Student: Which surface of the target does this antibody Fv cover?

Tutor: A helix and neighbouring strand of an HMA domain-containing protein from Bacteria candidate phyla, where acidic residues flank a hydrophobic patch. Every structure and outcome here is a computed prediction, not a laboratory measurement.

Student: The target sequence is: MKIQWTIDKMKCDGCVETIAQALLLVDGLSDVTVDLNSKSVAFTADHQAAVDAARQALQAAGFPARG

The starting antibody, numbered sequentially along each chain, is: VH: QVQLQQSGPEVVKPGASVKMSCKASGYDFTDYYMHWVRQKPGQGLDWIGYINPYDGETDYDEKFKGKATLTSDTSTSTAYMELSSLRSEDTAVYYCARGLSPIRPFSYFPYWGQGTLVTVSS VL: DIVMTQSPDSLAVSLGERVTMNCKSSQSLLDSRYNGNKLAWYQQKPGQSPKLLIYWGFIRYSGVPDRFSGSGSGTDFTLTISSVQAEDVAVYYCQQIYSGITFGGGTKLEIK

Here is the predicted structure of the unmutated complex.
Amino acid sequence: MKIQWTIDKMKCDGCVETIAQALLLVDGLSDVTVDLNSKSVAFTADHQAAVDAARQALQAAGFPARG
Amino acid sequence: QVQLQQSGPEVVKPGASVKMSCKASGYDFTDYYMHWVRQKPGQGLDWIGYINPYDGETDYDEKFKGKATLTSDTSTSTAYMELSSLRSEDTAVYYCARGLSPIRPFSYFPYWGQGTLVTVSS
Amino acid sequence: DIVMTQSPDSLAVSLGERVTMNCKSSQSLLDSRYNGNKLAWYQQKPGQSPKLLIYWGFIRYSGVPDRFSGSGSGTDFTLTISSVQAEDVAVYYCQQIYSGITFGGGTKLEIK
């Protein structure tokens, strides 16, 4: 499953690292991109539970996703 | 936009010292460690050390202790590296690089200066 | 110090081919706190400064084309280019940040 979300609060390089660290804790993600210029994250998820976990991890880190 | 602008090339004789600069713009200079990396002609990358512009904390790879001295000037957002007792094997391009993570000394380098070529020639 | 060993030293491929190159560390780069490997990949085109491609072993940096991917864990890491383009002619370096900073010796990519 290919996912692309907008992260409106992604405004600096420190945000990029925090977002990356949050996604590292989620099993089942691959092909991950964190793009500061477009304020987006993209990834391939093995199953819907990984998508849900990624959204929750980003929210808990203070970077809620839209999409 | 983050930019790291390095000083121009240097040609020096063995035994001399050289001091080069790396002027930062587009971010708060004191929030990130500045790193220096050497690349000898046709060779790979060697980490030299870092400076924390906030408090002047430095650390060096063992092989550069006594060779490199890192300083910074927060009023001009400029980091400096001085290389002493230069020999022909010190001929290289020297890069400054800024880490991705604020606060942390060891990091990945999304931003690099253009490099300063130092040529040590008799 | 953590030693980083890259292979092969060089390779030449045709445009559009899939390329893999390897990086081995002398000890595990896994940071168990984040369940991630403290490993990056850089591209250095002729006459240019290095450019960050991949960090945390597999996360693609901003603006990097999706044909570049990182994989592996622990001590064995791979950079893959799914379809090589002419602009990919470069030397590729891996970097560890687990204990200090060490770069691999590089892999040179050429187009036949």

Heavy-chain P102 rests against target G14, and light-chain S62 hydrogen-bonds to target D35. Would P102L/S62R disrupt binding?

Tutor: Yes, predicted binding suffers badly. No reliable pose emerges, so contacts cannot tell us why.

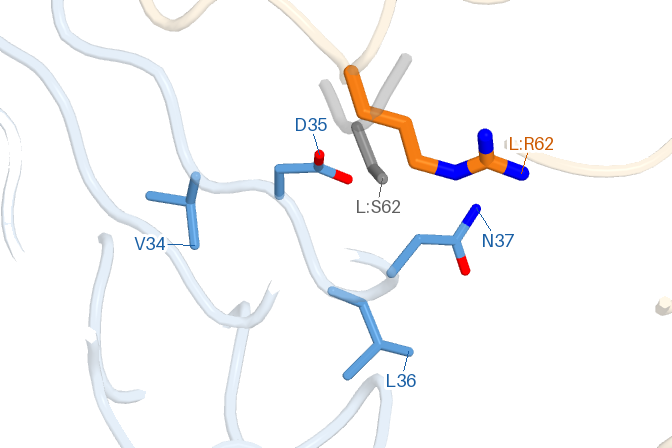
Light-chain S62R near target D35 and N37, with the old side chain gray, the new one orange and target residues blue. Here and below, any dashes link polar atoms that lie close in one sampled model; the text follows the consensus of the predictions, so the two can differ.

Student: Light-chain W56 hydrogen-bonds to target E17 and touches Q21 and L24. Light-chain R60 pairs with the target strand and forms a salt bridge to D31. What's the likely effect of W56F/R60S?

Tutor: Likely a large loss, with no dependable pose. Phenylalanine lacks the hydrogen-bond donor and serine the charge; either could matter.

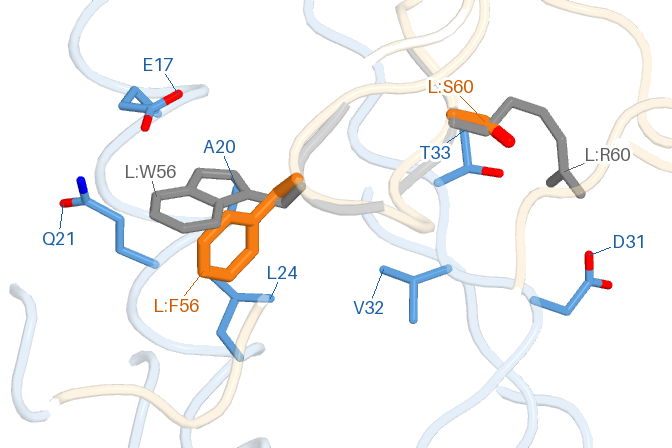
Light-chain W56F/R60S, laid onto the parent's pose, near target E17, L24 and D31.

Student: Light-chain N35 grazes target L24 and D27, while light-chain F58 lies against target L24 and V32. Would N35K/F58R be a step backward?

Tutor: No, a large predicted step forward, making this the parent sequence for further mutations. The lysine reaches target L25; the arginine keeps L24 and hydrogen-bonds to the L29 backbone. Positive charge may also suit this acidic target, though neither mutation is isolated.

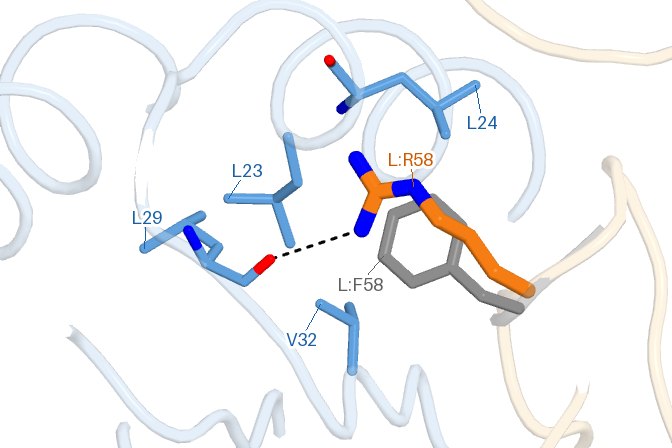
Light-chain F58R near target L24, L29 and V32.

Student: Heavy-chain R98 forms a salt bridge with target D13, and heavy-chain I103 has no stable contact. Good or bad for binding: R98K/I103T?

Tutor: Good, as modelled, and both carry forward. Lysine keeps the bridge, while threonine stays unengaged. Heavy-chain Y32 gains a hydrogen bond to target G14's backbone, and light-chain Y61 replaces heavy-chain Y111 at target D13. That rearrangement may outweigh heavy-chain L100 losing target V16.

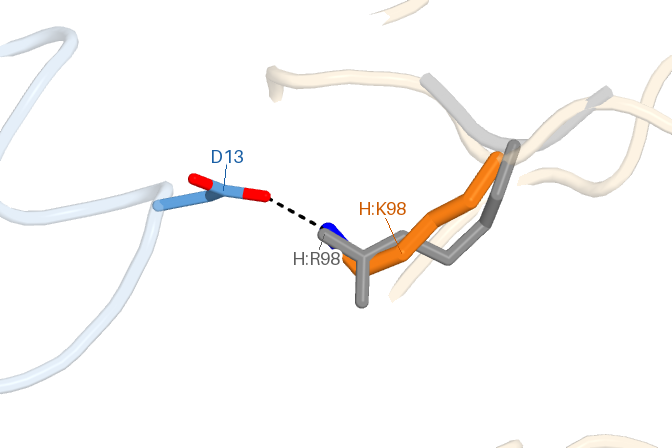
Heavy-chain R98K beside target D13.

Student: Light-chain R33 skims target L25, and light-chain R58 bonds to target L29's backbone. Would R33E/R58I be preferred over the parent sequence?

Tutor: No, the parent is predicted to bind better. Isoleucine contacts target L24, but its side chain cannot hydrogen-bond. Glutamate stays peripheral and may be repelled by the target's acidity.

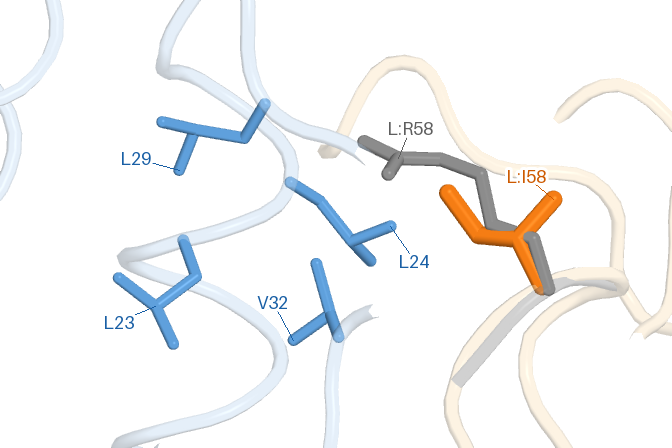
Light-chain R58I near target L24 and L29.

Student: Light-chain Y34 leans on target Q21, and light-chain G36 brushes target L24. Would Y34F/G36S disrupt binding?

Tutor: Yes, severely in the prediction. Phenylalanine leaves target Q21, and both new residues only graze L24. The missing hydroxyl or lost glycine flexibility might reshape the loop.

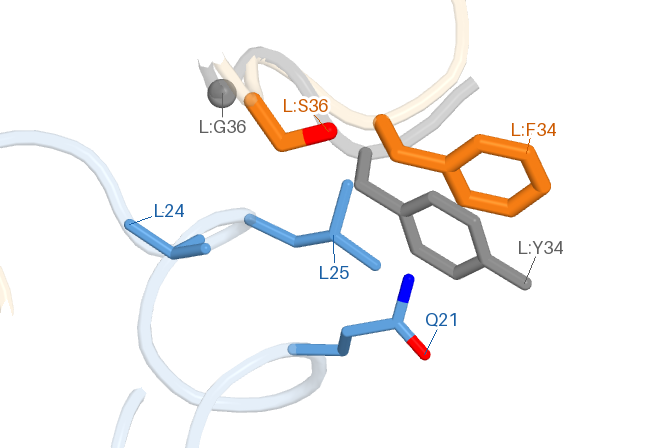
Light-chain Y34F/G36S near target Q21, L24 and L25.

Student: Heavy-chain Y32 engages target D13 and G14, while heavy-chain Y111 hardly reaches D13. What's the likely effect of Y32V/Y111E?

Tutor: Likely a loss. Neither replacement holds the target, although contacts form elsewhere. Valine cannot supply tyrosine's hydrogen bond, and glutamate near an aspartate is probably unfavorable.

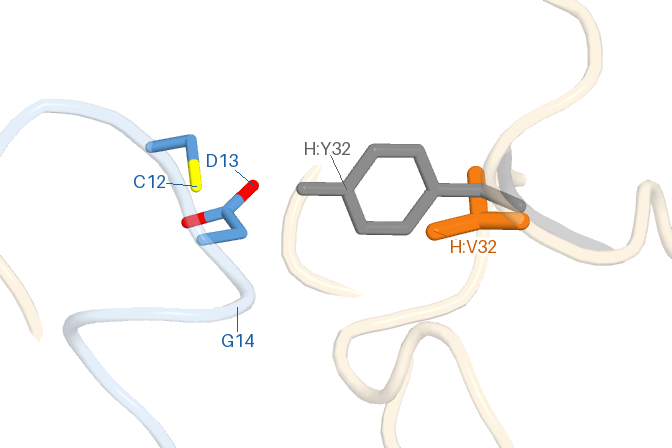
Heavy-chain Y32V near target D13 and G14.

Student: Would heavy-chain Y32L, at that same D13 and G14 site, be a step backward alongside light-chain Y55D, replacing a framework ring against target A20?

Tutor: Yes, expected binding worsens sharply. Both positions disengage, and heavy-chain L100 and P102 lose target E17 and G14, respectively. Aspartate probably suits the hydrophobic patch poorly, while leucine forfeits the hydrogen bond.

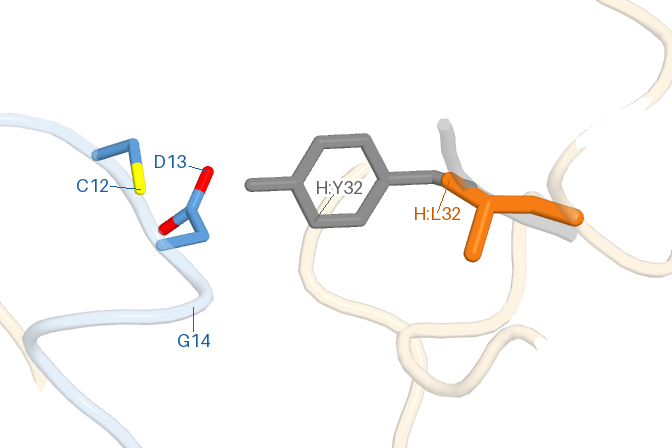
Heavy-chain Y32L near target C12, D13 and G14.

Student: Light-chain G36 skims target L24, and light-chain Y61 hydrogen-bonds to target D13. Good or bad: G36L/Y61K?

Tutor: Very bad for predicted binding. The pose is uncertain, so crowding where glycine sat is only a guess.

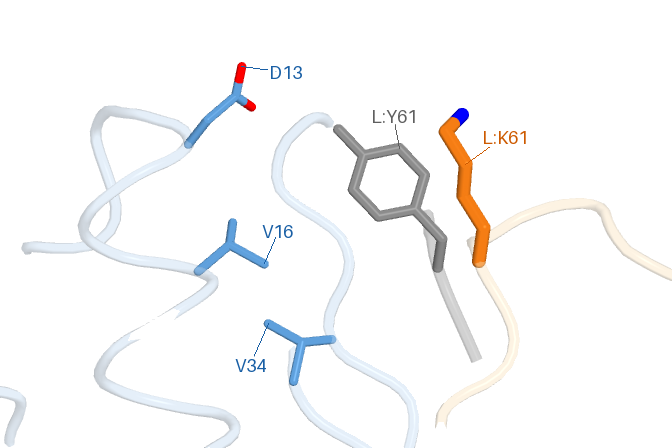
Light-chain Y61K near target D13, V16 and V34.

Student: Heavy-chain R104 forms a salt bridge with target E17, and light-chain I59 nestles among target A20, L24 and V32. Would the R104K/I59F candidate be preferred?

Tutor: No, predicted binding is about equal, so the parent stays. The bridge disappears while phenylalanine adds target L23, possibly offsetting it.

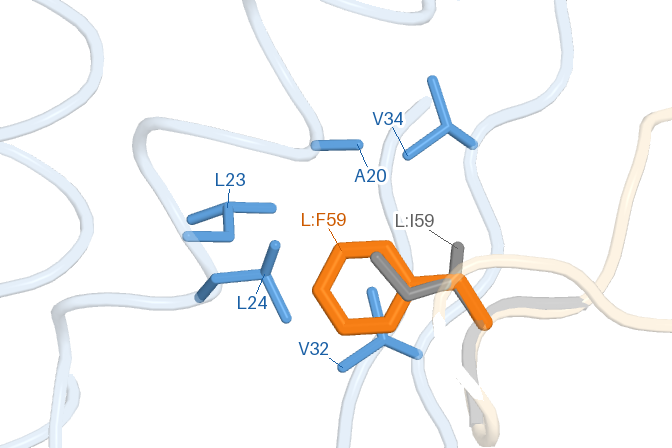
Light-chain I59F near target A20, L23, L24 and V32.

Student: Heavy-chain K98 pairs with target D13, and heavy-chain L100 touches target D13 and E17. Would K98R/L100F disrupt binding?

Tutor: Yes, modelled binding weakens. The salt bridge survives, but phenylalanine trades target E17 for V16. Heavy-chain Y32 and light-chain Y61 lose their hydrogen bonds, perhaps displaced by the added bulk.

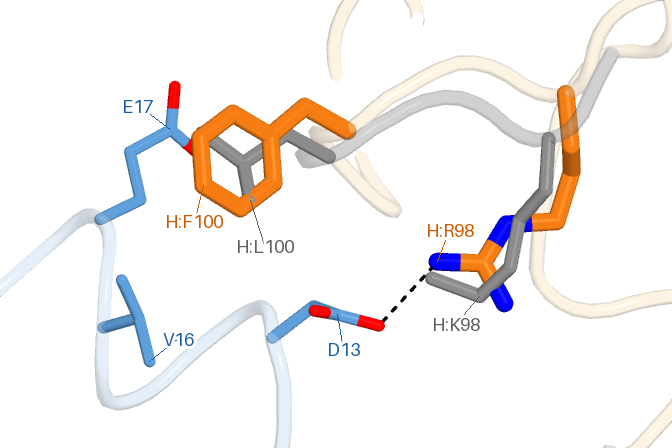
Heavy-chain K98R/L100F near target D13, V16 and E17.

Student: What's the likely effect of heavy-chain K98R, at the target D13 bridge, with light-chain Y55H, over target A20?

Tutor: Likely no real change, and the parent stays. Arginine keeps the bridge, while histidine only brushes the helix. Heavy-chain Y111 regains target D13, perhaps balancing losses at heavy-chain Y32 and L100.

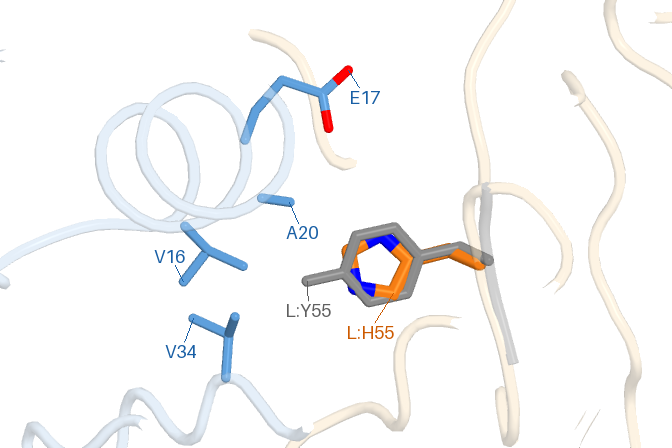
Light-chain Y55H near target V16, E17 and A20.

Student: Light-chain K35 touches target L25, and light-chain S62 hydrogen-bonds to target D35 and N37. Would K35S/S62L be a step backward?

Tutor: Yes, a large predicted setback, without a trustworthy pose. The S62R candidate fares similarly, suggesting a small polar residue belongs there, though both carry another mutation.

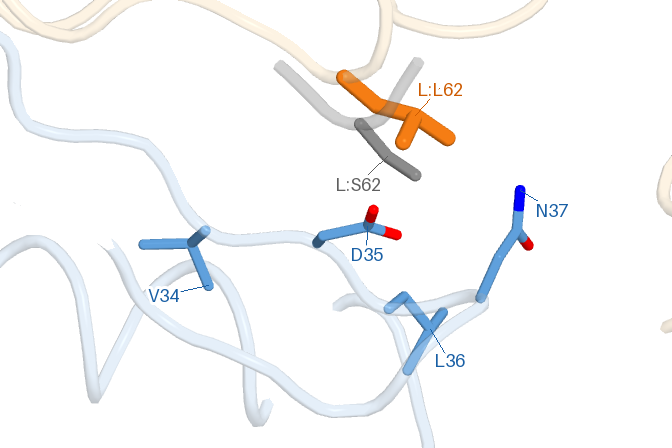
Light-chain S62L near target D35 and N37.

Student: Heavy-chain L100 covers target D13 and E17, and heavy-chain P102 meets target G14. Good or bad: L100I/P102R?

Tutor: Bad, by prediction. Isoleucine retains only target E17, and arginine finds no lasting partner. Compact proline may fit the helix at glycine better.

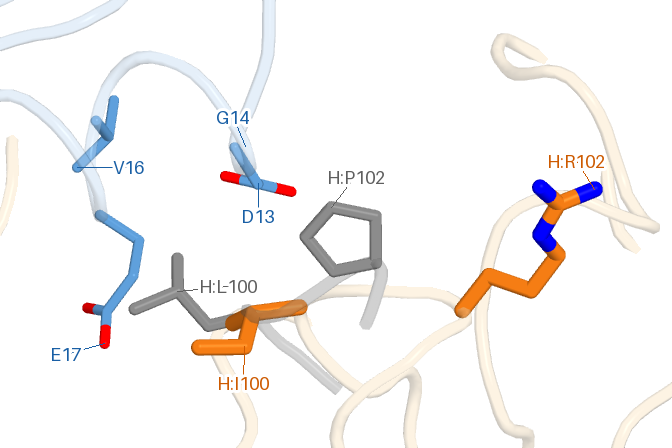
Heavy-chain L100I/P102R near target D13, G14 and E17.

Student: Heavy-chain P110 grazes target D13, and light-chain Y34 rests on target Q21. Would P110G/Y34P be preferred?

Tutor: No, computed binding favors the parent. The new proline still contacts target Q21, while glycine has no stable contact. Altered loop flexibility may be responsible.

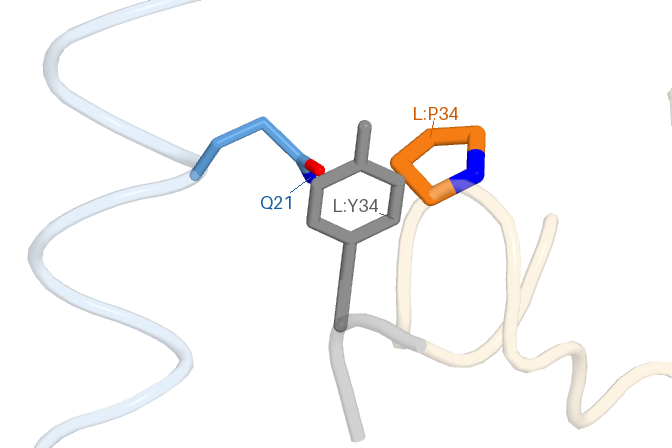
Light-chain Y34P beside target Q21, with the parent laid onto the new pose.

Student: Heavy-chain Y32 holds target D13 and G14, and light-chain Y34 meets target Q21. Would Y32R/Y34G disrupt binding?

Tutor: Yes, predicted binding drops steeply. Arginine only skims its site, glycine disengages, and light-chain Y61 loses target D13. A new hydrogen bond from light-chain R33 to target Q21 apparently cannot replace the rings.

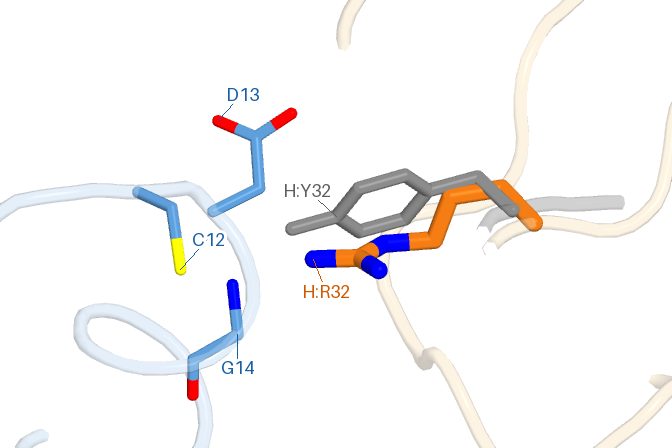
Heavy-chain Y32R near target C12, D13 and G14.

Student: What's the likely effect of light-chain Y34T/I59W, changing the tyrosine on target Q21 and the isoleucine among target A20, L24 and V32?

Tutor: Likely a large loss. Threonine keeps target Q21, and tryptophan adds L23 and a hydrogen bond to A20's backbone. However, light-chain R60 loses its backbone bond to target V34, and light-chain Y61 loses target D13. The bulky ring may pry the interface apart.

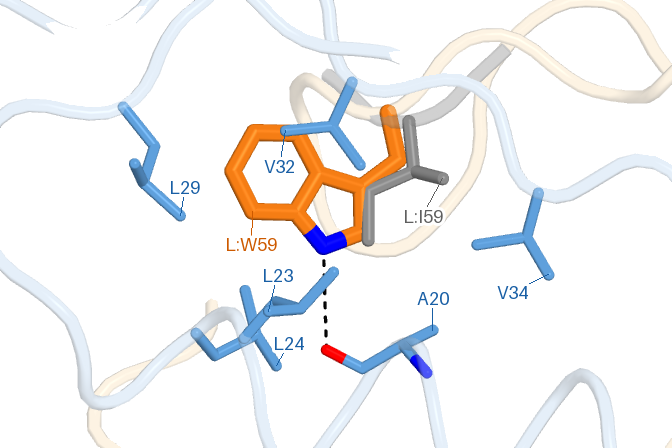
Light-chain I59W near target A20, L23, L24 and V34.

Student: Light-chain Y55 sits against target A20, and light-chain Y61 bonds to target D13. Would Y55F/Y61H be a step backward?

Tutor: No, a predicted step forward, giving a new parent sequence. Histidine gives up target D13 and brushes the strand. Phenylalanine keeps A20 and, like heavy-chain L100, gains target V16, while light-chain I59 adds target V34. Closer hydrophobic packing plausibly outweighs the lost bond.

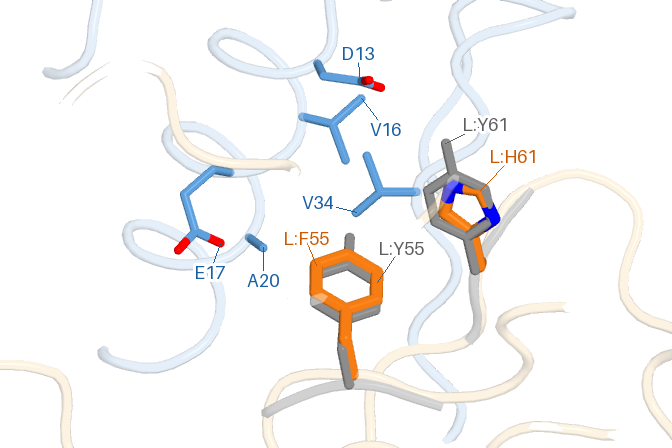
Light-chain Y55F/Y61H near target D13, V16, A20 and V34.

Student: Which candidate is best overall?

Tutor: That one, with far better predicted binding than the start. It carries heavy-chain R98K/I103T and light-chain N35K/Y55F/F58R/Y61H: VH: QVQLQQSGPEVVKPGASVKMSCKASGYDFTDYYMHWVRQKPGQGLDWIGYINPYDGETDYDEKFKGKATLTSDTSTSTAYMELSSLRSEDTAVYYCAKGLSPTRPFSYFPYWGQGTLVTVSS VL: DIVMTQSPDSLAVSLGERVTMNCKSSQSLLDSRYKGNKLAWYQQKPGQSPKLLIFWGRIRHSGVPDRFSGSGSGTDFTLTISSVQAEDVAVYYCQQIYSGITFGGGTKLEIK

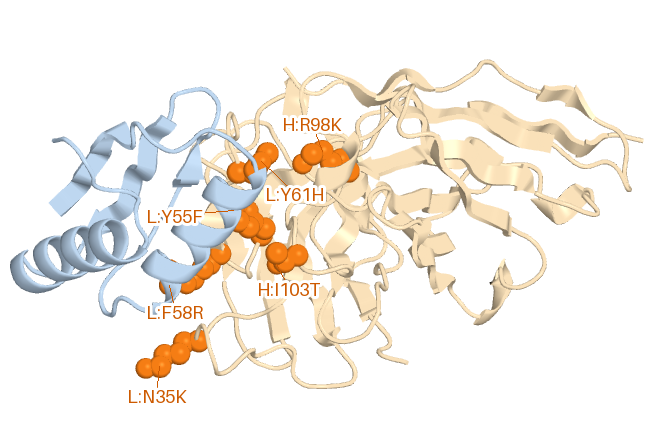
The final complex, with the target pale blue, the binder pale orange and side chains differing from the start as orange spheres.

Student: So what does this target want from a binder?

Tutor: The predictions favor a snug hydrophobic centre: light-chain F55, W56 and I59 over target V16, A20, L24 and V32, with the tryptophan also hydrogen-bonding to E17. Light-chain Y34 and K35 extend the cover to target Q21 and L25.

Along the strand and adjoining loops, they favor polar partners: light-chain R58 for target L29's backbone, light-chain R60 for target D31 and strand pairing, and small light-chain S62 for target D35 and N37. Around target D13 and G14, they favor the heavy chain's positive K98, aromatic Y32 and nonpolar L100 and P102.

Because mutations come in pairs, individual preferences remain tentative. Still, the predictions discourage adding acidic residues, stripping the tyrosines at heavy-chain 32 or light-chain 34, replacing light-chain G36, enlarging light-chain S62, or forcing tryptophan into light-chain 59.